# Nanobody mutations against a Nitratiruptor PIN domain-containing protein

The binder covers a mostly helical surface of a PIN domain-containing protein from an unclassified Nitratiruptor, where aromatic and aliphatic side chains lie among lysines and acidic residues. All structures here are computer models, and the binding outcomes are predicted from them, not measured.

Target sequence: MQNQKFSNTVYFDTNIVMDILDNKRTGHKEVFKLLELLFSKNIKILISEDMLSTIYYLVKDKEKVLKFFEVILNDWIVVPFEKEIIKKAIKISLEKSVDFEDVLQCLCAKKYNCIALITCDKKFIDCGVRIADYDEAIHLLTKY

Starting nanobody (VHH): EVQLVESGGGLVQAGGSLRLSCVASGITISRYTMAWYRQPPGNERDWVATIFRDFTDYADSVKGRFTVSRDNAKNTLYLQMNSLEPEDTATYYCWDGRYDIWGQGTLVTVSS

Backbone model:
């Protein structure tokens, strides 16, 4: 079955996007360094649609969040989960007792052939996509 | 070769306004991410404002009073500071996210 084609992309987990929006997070400065590298290399960011509602829920300043969404929709690729991904994620989460949202994100990144899924969660699951934190992503993508 | 130079600081009474400028030389300023930080006397450097493309974000302590903007034609980042308070007294630093470089800072003193 053919996957949808996008040019070179990386997947941001929810916490990476929160690093942009919350200056008190330790990754706040690091995420902007990664964003600059991605922009310079013309590497696109891909996220799933459900993340928008999660971020809107988590961030207190709702007007700021909506303005942020307006900016990223010009550049970022936003995709839905599809039924096939959801069914697979349910099965994996029940069998392995792992976080359902993490599984959804990982399977989404795999479906769209992302170069890597970016996360600082050292316990992030392995679903067959390269997992990278900020340092690993910068080293990987500088060569790209 | 690459340099950021802040200017526009000075002494101002509480309730006053200042406009800070950060001019880049040797490079074109980032069109993606730039920011303002400040270091109050005897304290750590604190985040003030970020500009990310056309999106702007502010520390709670300055929201509604400060405005960050960027003029690519002048290779300059600005910080408009209104309704200044004594707690705004600090050295203000410009940061360019592309090169991860800082200016030397400009001092703002707000008297009560």
């Amino acid at each position: 079955m053919q996957n949808q084609k996008f040019s070179n992309t990386v997947y941001f987990d929810t916490n990476i996007v929160m690093d942009i929006l919350d200056n008190k997070r330790t990754g706040h400065k690091e995420v902007f360094k990664l964003l600059e590298l991605l922009f310079s290399k013309n590497i696109k960011i891909l996220i799933s649609e459900d993340m928008l509602s999660t971020i809107y829920y988590l961030v207190k300043d709702k007007e700021k969040v909506l303005k942020f969404f307006e900016v990223i929709l010009n550049d970022w690729i936003v995709v839905p989960f599809e039924k096939e991904i959801i069914k697979k994620a349910i099965k994996i989460s029940l069998e392995k007792s792992v976080d359902f949202e993490d599984v959804l994100q990982c399977l989404c990144a795999k479906k769209y052939n992302c170069i890597a899924l970016i996360t600082c969660d050292k316990k992030f699951i392995d679903c067959g996509v390269r997992i990278a934190d900020y340092d690993e992503a910068i080293h990987l993508l500088t060569k790209y | 070769e690459v340099q950021l130079v802040e200017s526009g600081g000075g002494l101002v009474q509480a309730g006053g306004s200042l406009r800070l400028s950060c001019v880049a030389s040797g490079i074109t300023i980032s069109r993606y991410t730039m920011a303002w930080y400040r270091q109050p006397p005897g304290n750590e450097r604190d985040w003030v404002a970020t500009i990310f493309r056309d999106f702007t974000d502010y520390a709670d302590s300055v929201k509604g009073r400060f405005t960050v903007s960027r003029d690519n034609a002048k290779n300059t980042l600005y910080l408009q500071m209104n309704s200044l308070e004594p707690e705004d007294t600090a050295t203000y630093y410009c940061w360019d996210g592309r090169y991860d470089i800082w200016g030397q800072g400009t001092l703002v003193t707000v008297s009560s």

Numbering runs sequentially along each chain, not by an antibody scheme. Each step mutates the parent sequence, meaning the best design so far, and is compared with it.

## Leucine in place of Phe55

Leucine in place of Phe55 likely makes the binder much looser. In CDR2, the phenylalanine lies against target Leu21, Phe68, Val71, Lys64 and Lys67. The variant has no reliable pose, suggesting that leucine, although hydrophobic, cannot cover this patch as a flat ring does.

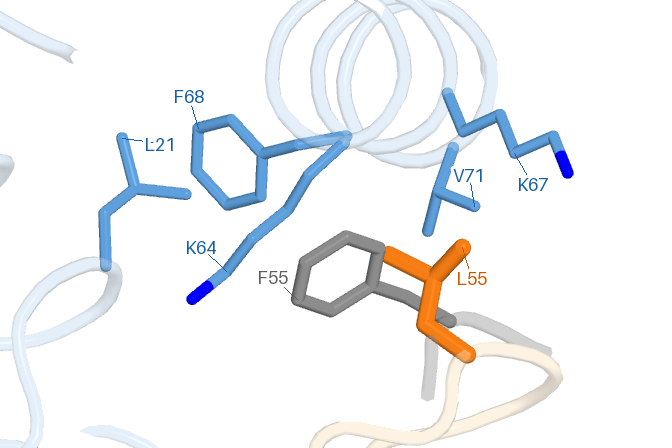
Leucine in place of Phe55 near target Leu21, Phe68 and Val71, with the old side chain gray, the new one orange and target residues blue. The close-ups each come from a single predicted structure, whose polar contacts are dashed; only those that persist from model to model count as bonds in the text.

## Asparagine in place of Asp100

According to the prediction, the variant with asparagine in place of Asp100 binds worse than the parent sequence. This CDR3 aspartate forms salt bridges with target Lys29 and Lys33, whereas asparagine holds no lasting contact. Binder Tyr37 takes over from Trp95 against Lys29. Since the size hardly changes, the lost charge is the probable cause.

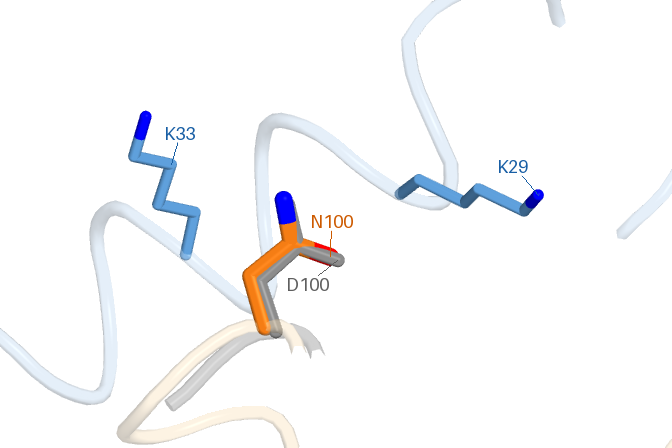
Asparagine in place of Asp100, with target Lys29 and Lys33.

## Tyrosine in place of Thr33, tryptophan in place of Phe55

The binder receives tyrosine in place of Thr33 and tryptophan in place of Phe55, and predicted binding declines. In CDR1, tyrosine keeps threonine's packing against target Phe32 and its backbone hydrogen bond to Glu36. Tryptophan retains phenylalanine's partners and adds a hydrogen bond to the target's Lys64 backbone. Binder Trp95, however, loses Phe32. Crowding is plausible, but either mutation could be responsible.

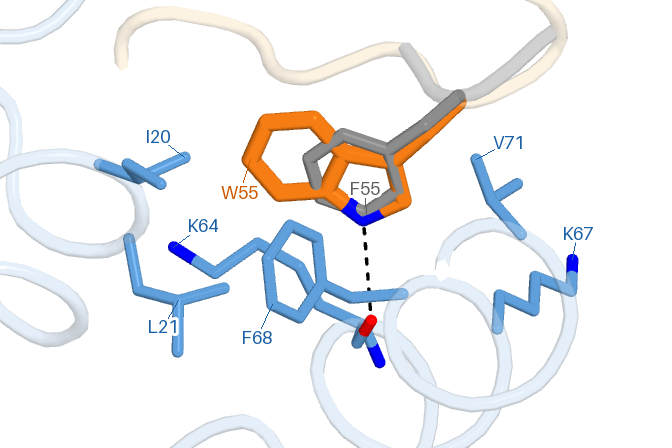
Tryptophan in place of Phe55, with target Leu21, Lys64, Phe68 and Val71.

## Glycine in place of Arg53

Glycine in place of Arg53 is expected to loosen binding greatly. This CDR2 arginine rests on target Val71 and pairs with Asp75. Glycine can do neither and makes the loop more flexible, which may explain why no convincing pose emerges.

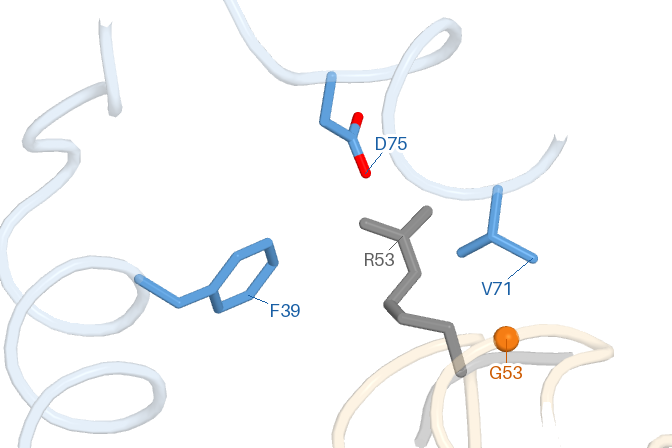
Glycine in place of Arg53, with target Phe39, Val71 and Asp75.

## Leucine in place of Asp57

With leucine in place of Asp57, the binder is predicted to bind worse than its parent. The CDR2 aspartate forms a salt bridge with target Lys64. Leucine still touches Lys64 and also reaches Phe32, but hydrophobic contact apparently does not repay the lost charge pair.

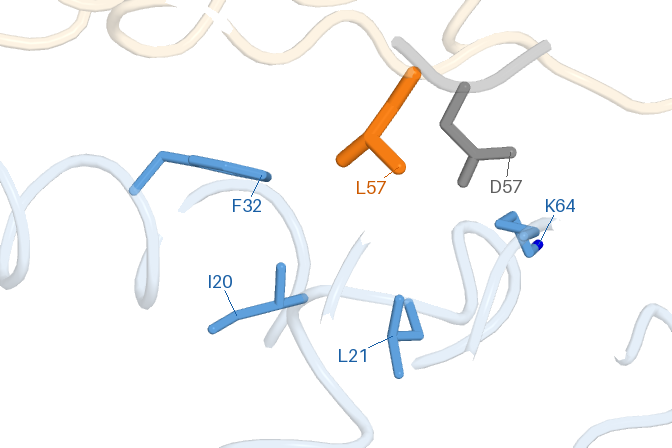
Leucine in place of Asp57, with target Phe32 and Lys64.

## Lysine in place of Ser30, glutamate in place of Asp57

This step puts lysine in place of Ser30 and glutamate in place of Asp57, and predicted binding falls sharply. In the parent, Ser30 of CDR1 hydrogen-bonds to target Glu36 and Asp57 pairs with Lys64. The variant has no dependable pose despite suitable charges. Either longer side chain may fit poorly.

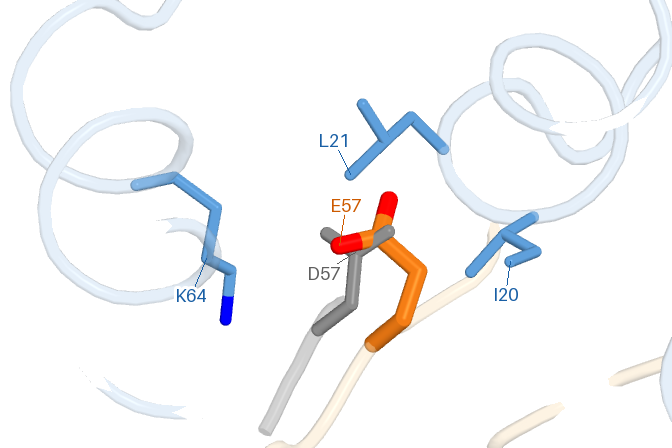
Glutamate in place of Asp57, with target Ile20, Leu21 and Lys64.

## Phenylalanine in place of Tyr32, asparagine in place of Thr33

Phenylalanine in place of Tyr32, with asparagine in place of Thr33, likely gives a far looser binder. In the parent's CDR1, Tyr32 lies against target Leu35, Glu36 and Phe39, and Thr33 meets Phe32 and Glu36. No reliable pose remains to show whether tyrosine's hydroxyl or threonine's branched shape matters more.

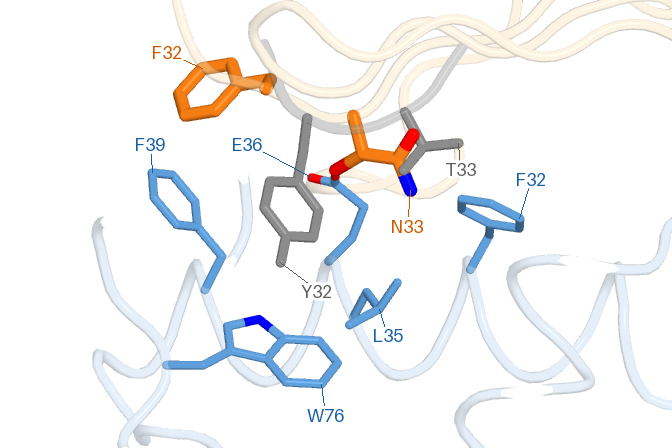
Phenylalanine in place of Tyr32 and asparagine in place of Thr33, with target Phe32, Leu35, Glu36 and Phe39.

## Isoleucine in place of Thr56, histidine in place of Tyr99

According to the prediction, isoleucine in place of Thr56 and histidine in place of Tyr99 together give better binding. Neither position, in CDR2 and CDR3 respectively, touches the target consistently before or after. Elsewhere, binder Thr33 gains a hydrogen bond to target Glu36 as Ser30 loses one, and Tyr32 leaves Leu35 and Phe39. The effect may be indirect, and neither mutation can be credited alone. Both enter the parent sequence.

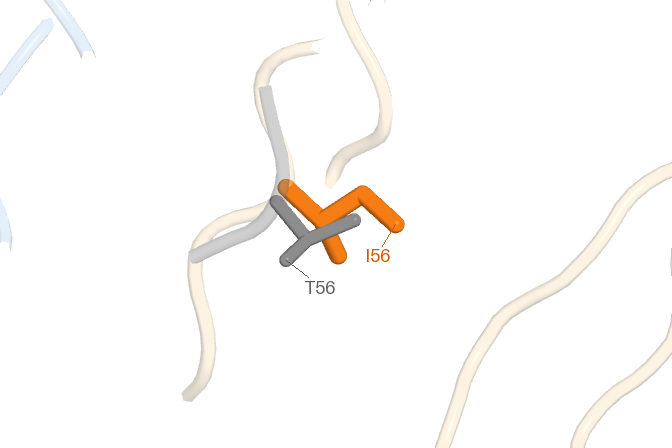
Isoleucine in place of Thr56, with no target residue near enough to draw.

## Arginine in place of Thr33

The next mutation is arginine in place of Thr33, and predicted binding declines. Arginine keeps the contact with target Phe32 and the backbone bond to Glu36, but loses threonine's side-chain hydrogen bond. The pose shifts: binder Arg98 pairs with Glu36, while Thr50, Arg53 and Phe55 lose packing and Asp60 approaches the like-charged target Asp61. As with tyrosine and asparagine, the larger side chain may fit less well.

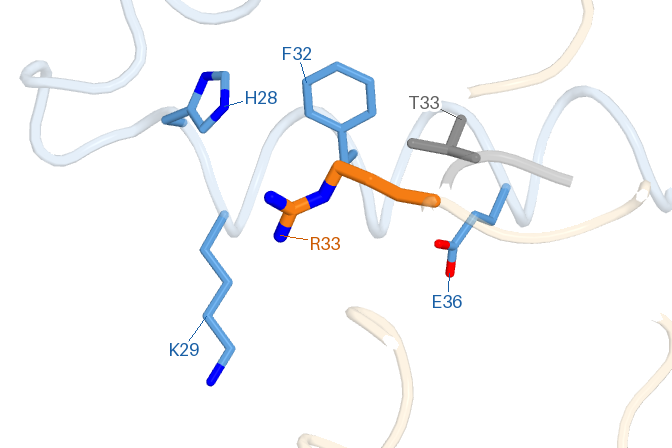
Arginine in place of Thr33, with target Phe32 and Glu36.

## Lysine in place of Gly97

Lysine in place of Gly97 likely makes the binder much looser. This CDR3 glycine only grazes target Lys33 and Glu36, and the variant has no trustworthy pose. A long, positive side chain may be hard to accommodate so close to the helix and its lysines.

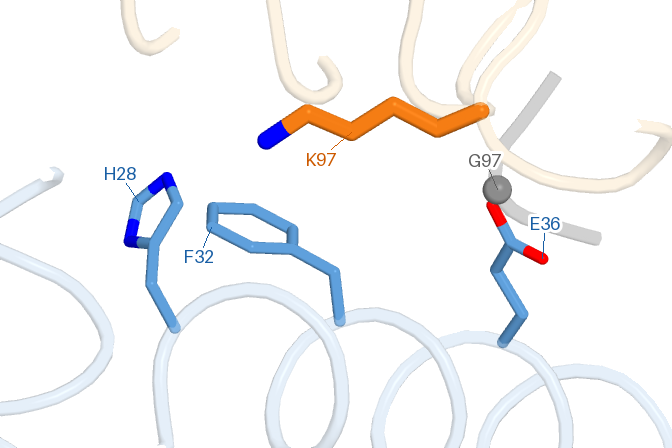
Lysine in place of Gly97, with target His28, Phe32 and Glu36.

## Tyrosine in place of Arg31, tryptophan in place of Asp54

With tyrosine in place of Arg31 and tryptophan in place of Asp54, the binder is predicted to bind far worse. Arg31 in CDR1 just brushes target Glu36, as Asp54 in CDR2 does Val71. Such light contacts do not explain the loss of a reliable pose; either ring might disturb its loop.

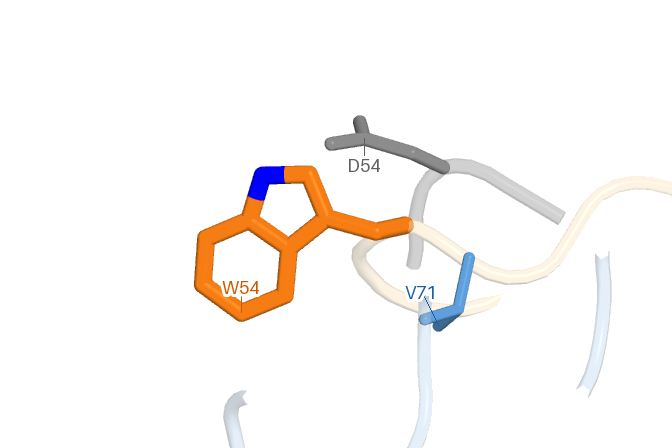
Tryptophan in place of Asp54, with target Val71.

## Alanine in place of Gly97

The binder receives alanine in place of Gly97, and predicted binding improves greatly. Where glycine skims target Lys33 and Glu36, alanine packs against Phe32. Its methyl probably fills a gap too small for lysine, and it may also stiffen CDR3. This variant becomes the parent sequence.

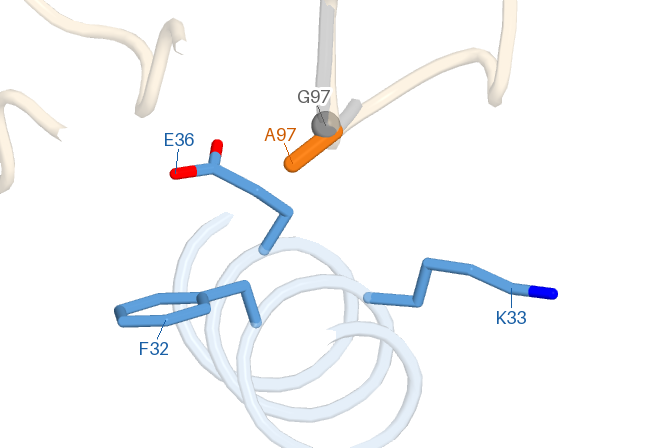
Alanine in place of Gly97, with target Phe32, Lys33 and Glu36.

## Leucine in place of Ile29, glutamate in place of Asp54

Leucine in place of Ile29, with glutamate in place of Asp54, likely makes the binder neither tighter nor looser. Position 29 in CDR1 stays off the target, and either acid at 54 only brushes target Val71. These conservative mutations seem tolerated but are not kept.

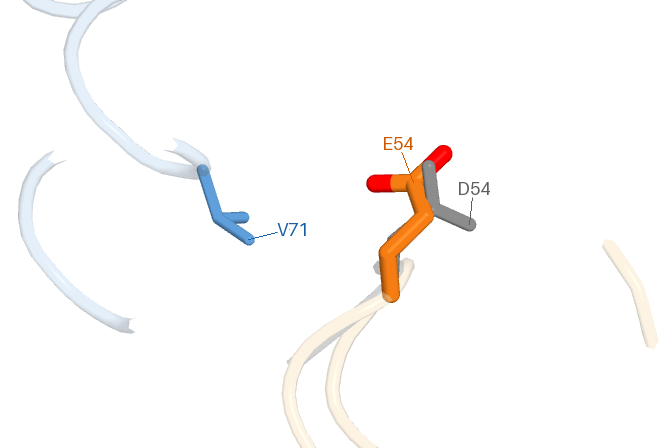
Glutamate in place of Asp54, with target Val71.

## Asparagine in place of Thr28, leucine in place of Ile29

According to the prediction, the variant with asparagine in place of Thr28 and leucine in place of Ile29 binds much like its parent. Neither CDR1 position has a lasting target contact before or after, and the parent sequence stands.

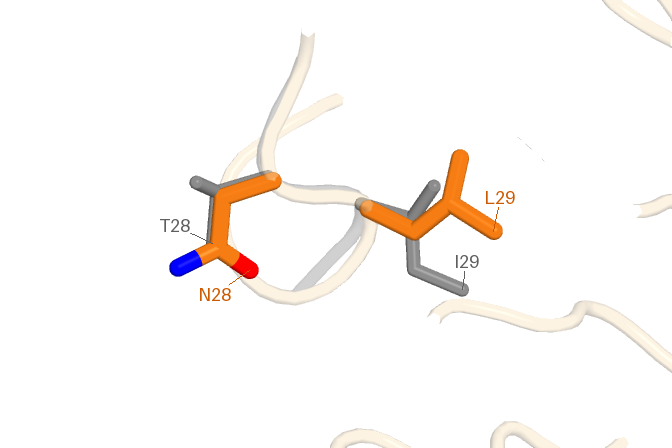
Asparagine in place of Thr28 and leucine in place of Ile29, with no target residue near enough to draw.

## Isoleucine in place of Arg53, valine in place of Phe55

This step puts isoleucine in place of Arg53 and valine in place of Phe55, and predicted binding drops steeply. It removes both the charge that pairs with target Asp75 and the ring that covers Leu21, Phe68 and Val71. No credible pose forms, echoing the single mutations at these positions.

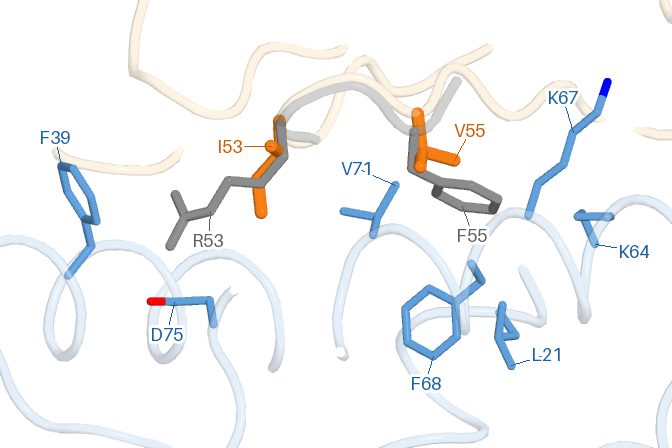
Isoleucine in place of Arg53 and valine in place of Phe55, with target Leu21, Phe68, Val71 and Asp75.

## Leucine in place of Ile29, tryptophan in place of Phe52

Leucine in place of Ile29, with tryptophan in place of Phe52, likely leaves binding about the same. Position 29 again stays clear. In CDR2, phenylalanine meets target Phe32 and Leu35, and tryptophan extends to Phe68, Ile72 and Trp76. The site seems to have room, but the wider contact brings no evident gain and the parent is retained.

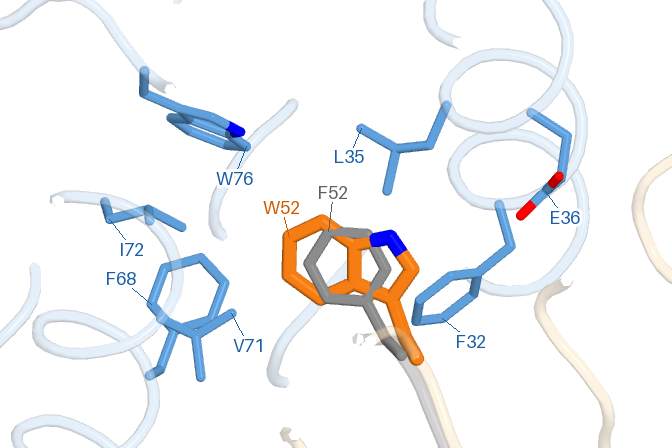
Tryptophan in place of Phe52, with target Phe32, Leu35, Phe68, Ile72 and Trp76.

## Tryptophan in place of Tyr32, arginine in place of Phe52

With tryptophan in place of Tyr32 and arginine in place of Phe52, the binder is predicted to bind worse. Tryptophan adds target Phe39 and Ser40 to tyrosine's contact with Glu36. Arginine keeps Phe32 and pairs with Glu36, but gives up Leu35. Binder Phe55 slips from Leu21 and Lys64 toward Phe32, and Asp54 displaces Arg53 on Val71. Disturbed CDR2 packing may outweigh the gains, though neither mutation is tested alone.

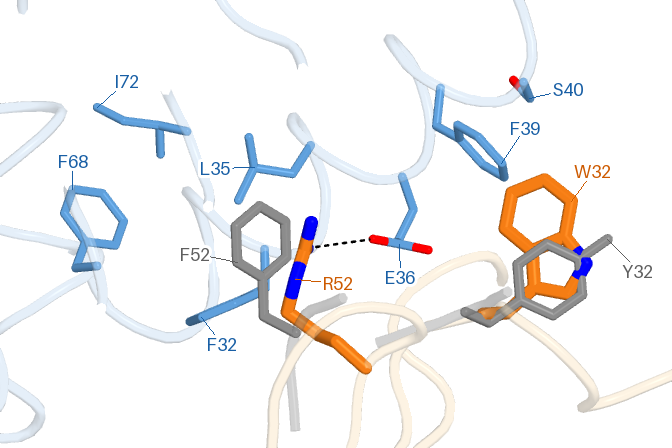
Tryptophan in place of Tyr32 and arginine in place of Phe52, with target Phe32, Leu35, Glu36 and Phe39.

## Histidine in place of Tyr32, proline in place of Arg98

The binder receives histidine in place of Tyr32 and proline in place of Arg98, and predicted binding declines. Histidine only grazes target Glu36, on which tyrosine rests. In CDR3, proline keeps arginine's contact with Glu36 but loses Ser40. Thinner packing, the lost positive charge or a constrained backbone could each contribute.

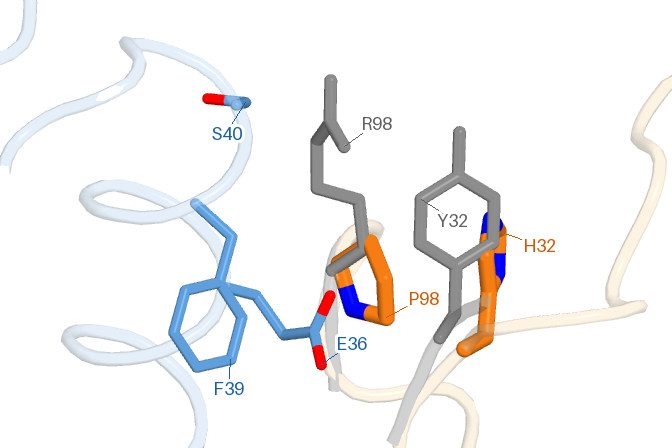
Histidine in place of Tyr32 and proline in place of Arg98, with target Glu36, Phe39 and Ser40.

## The final design

The best design has isoleucine in place of Thr56, alanine in place of Gly97 and histidine in place of Tyr99. It is predicted to bind far better than the start, with a confidently modelled interface.

Final sequence: EVQLVESGGGLVQAGGSLRLSCVASGITISRYTMAWYRQPPGNERDWVATIFRDFIDYADSVKGRFTVSRDNAKNTLYLQMNSLEPEDTATYYCWDARHDIWGQGTLVTVSS

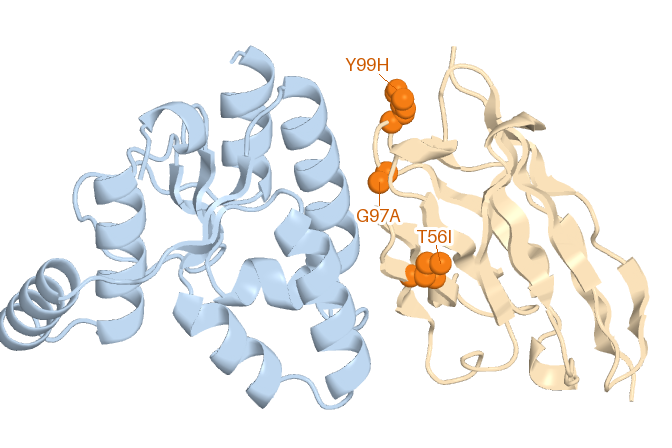
The whole final complex, with the target pale blue, the binder pale orange and the mutated side chains as orange spheres.

## What the predictions favor

The predictions favor close hydrophobic packing flanked by charge pairs. Binder Phe55 covers target Leu21, Phe68 and Val71. Against target Phe32, they favor alanine at binder position 97, threonine at 33, which also hydrogen-bonds to Glu36, and an aromatic ring at 52. Around these, binder Arg53 pairs with target Asp75, Asp57 with Lys64, and Asp100 with Lys29 and Lys33.

Tyr32 and Arg98 by target Glu36, and Ile56 with His99, are worth keeping on evidence from paired mutations only. Binder positions 28, 29 and 54 appear to tolerate conservative changes. The models argue against removing those charge pairs, shrinking Phe55, or placing long side chains at 33 or 97. Extra contact alone does not reliably improve predicted binding.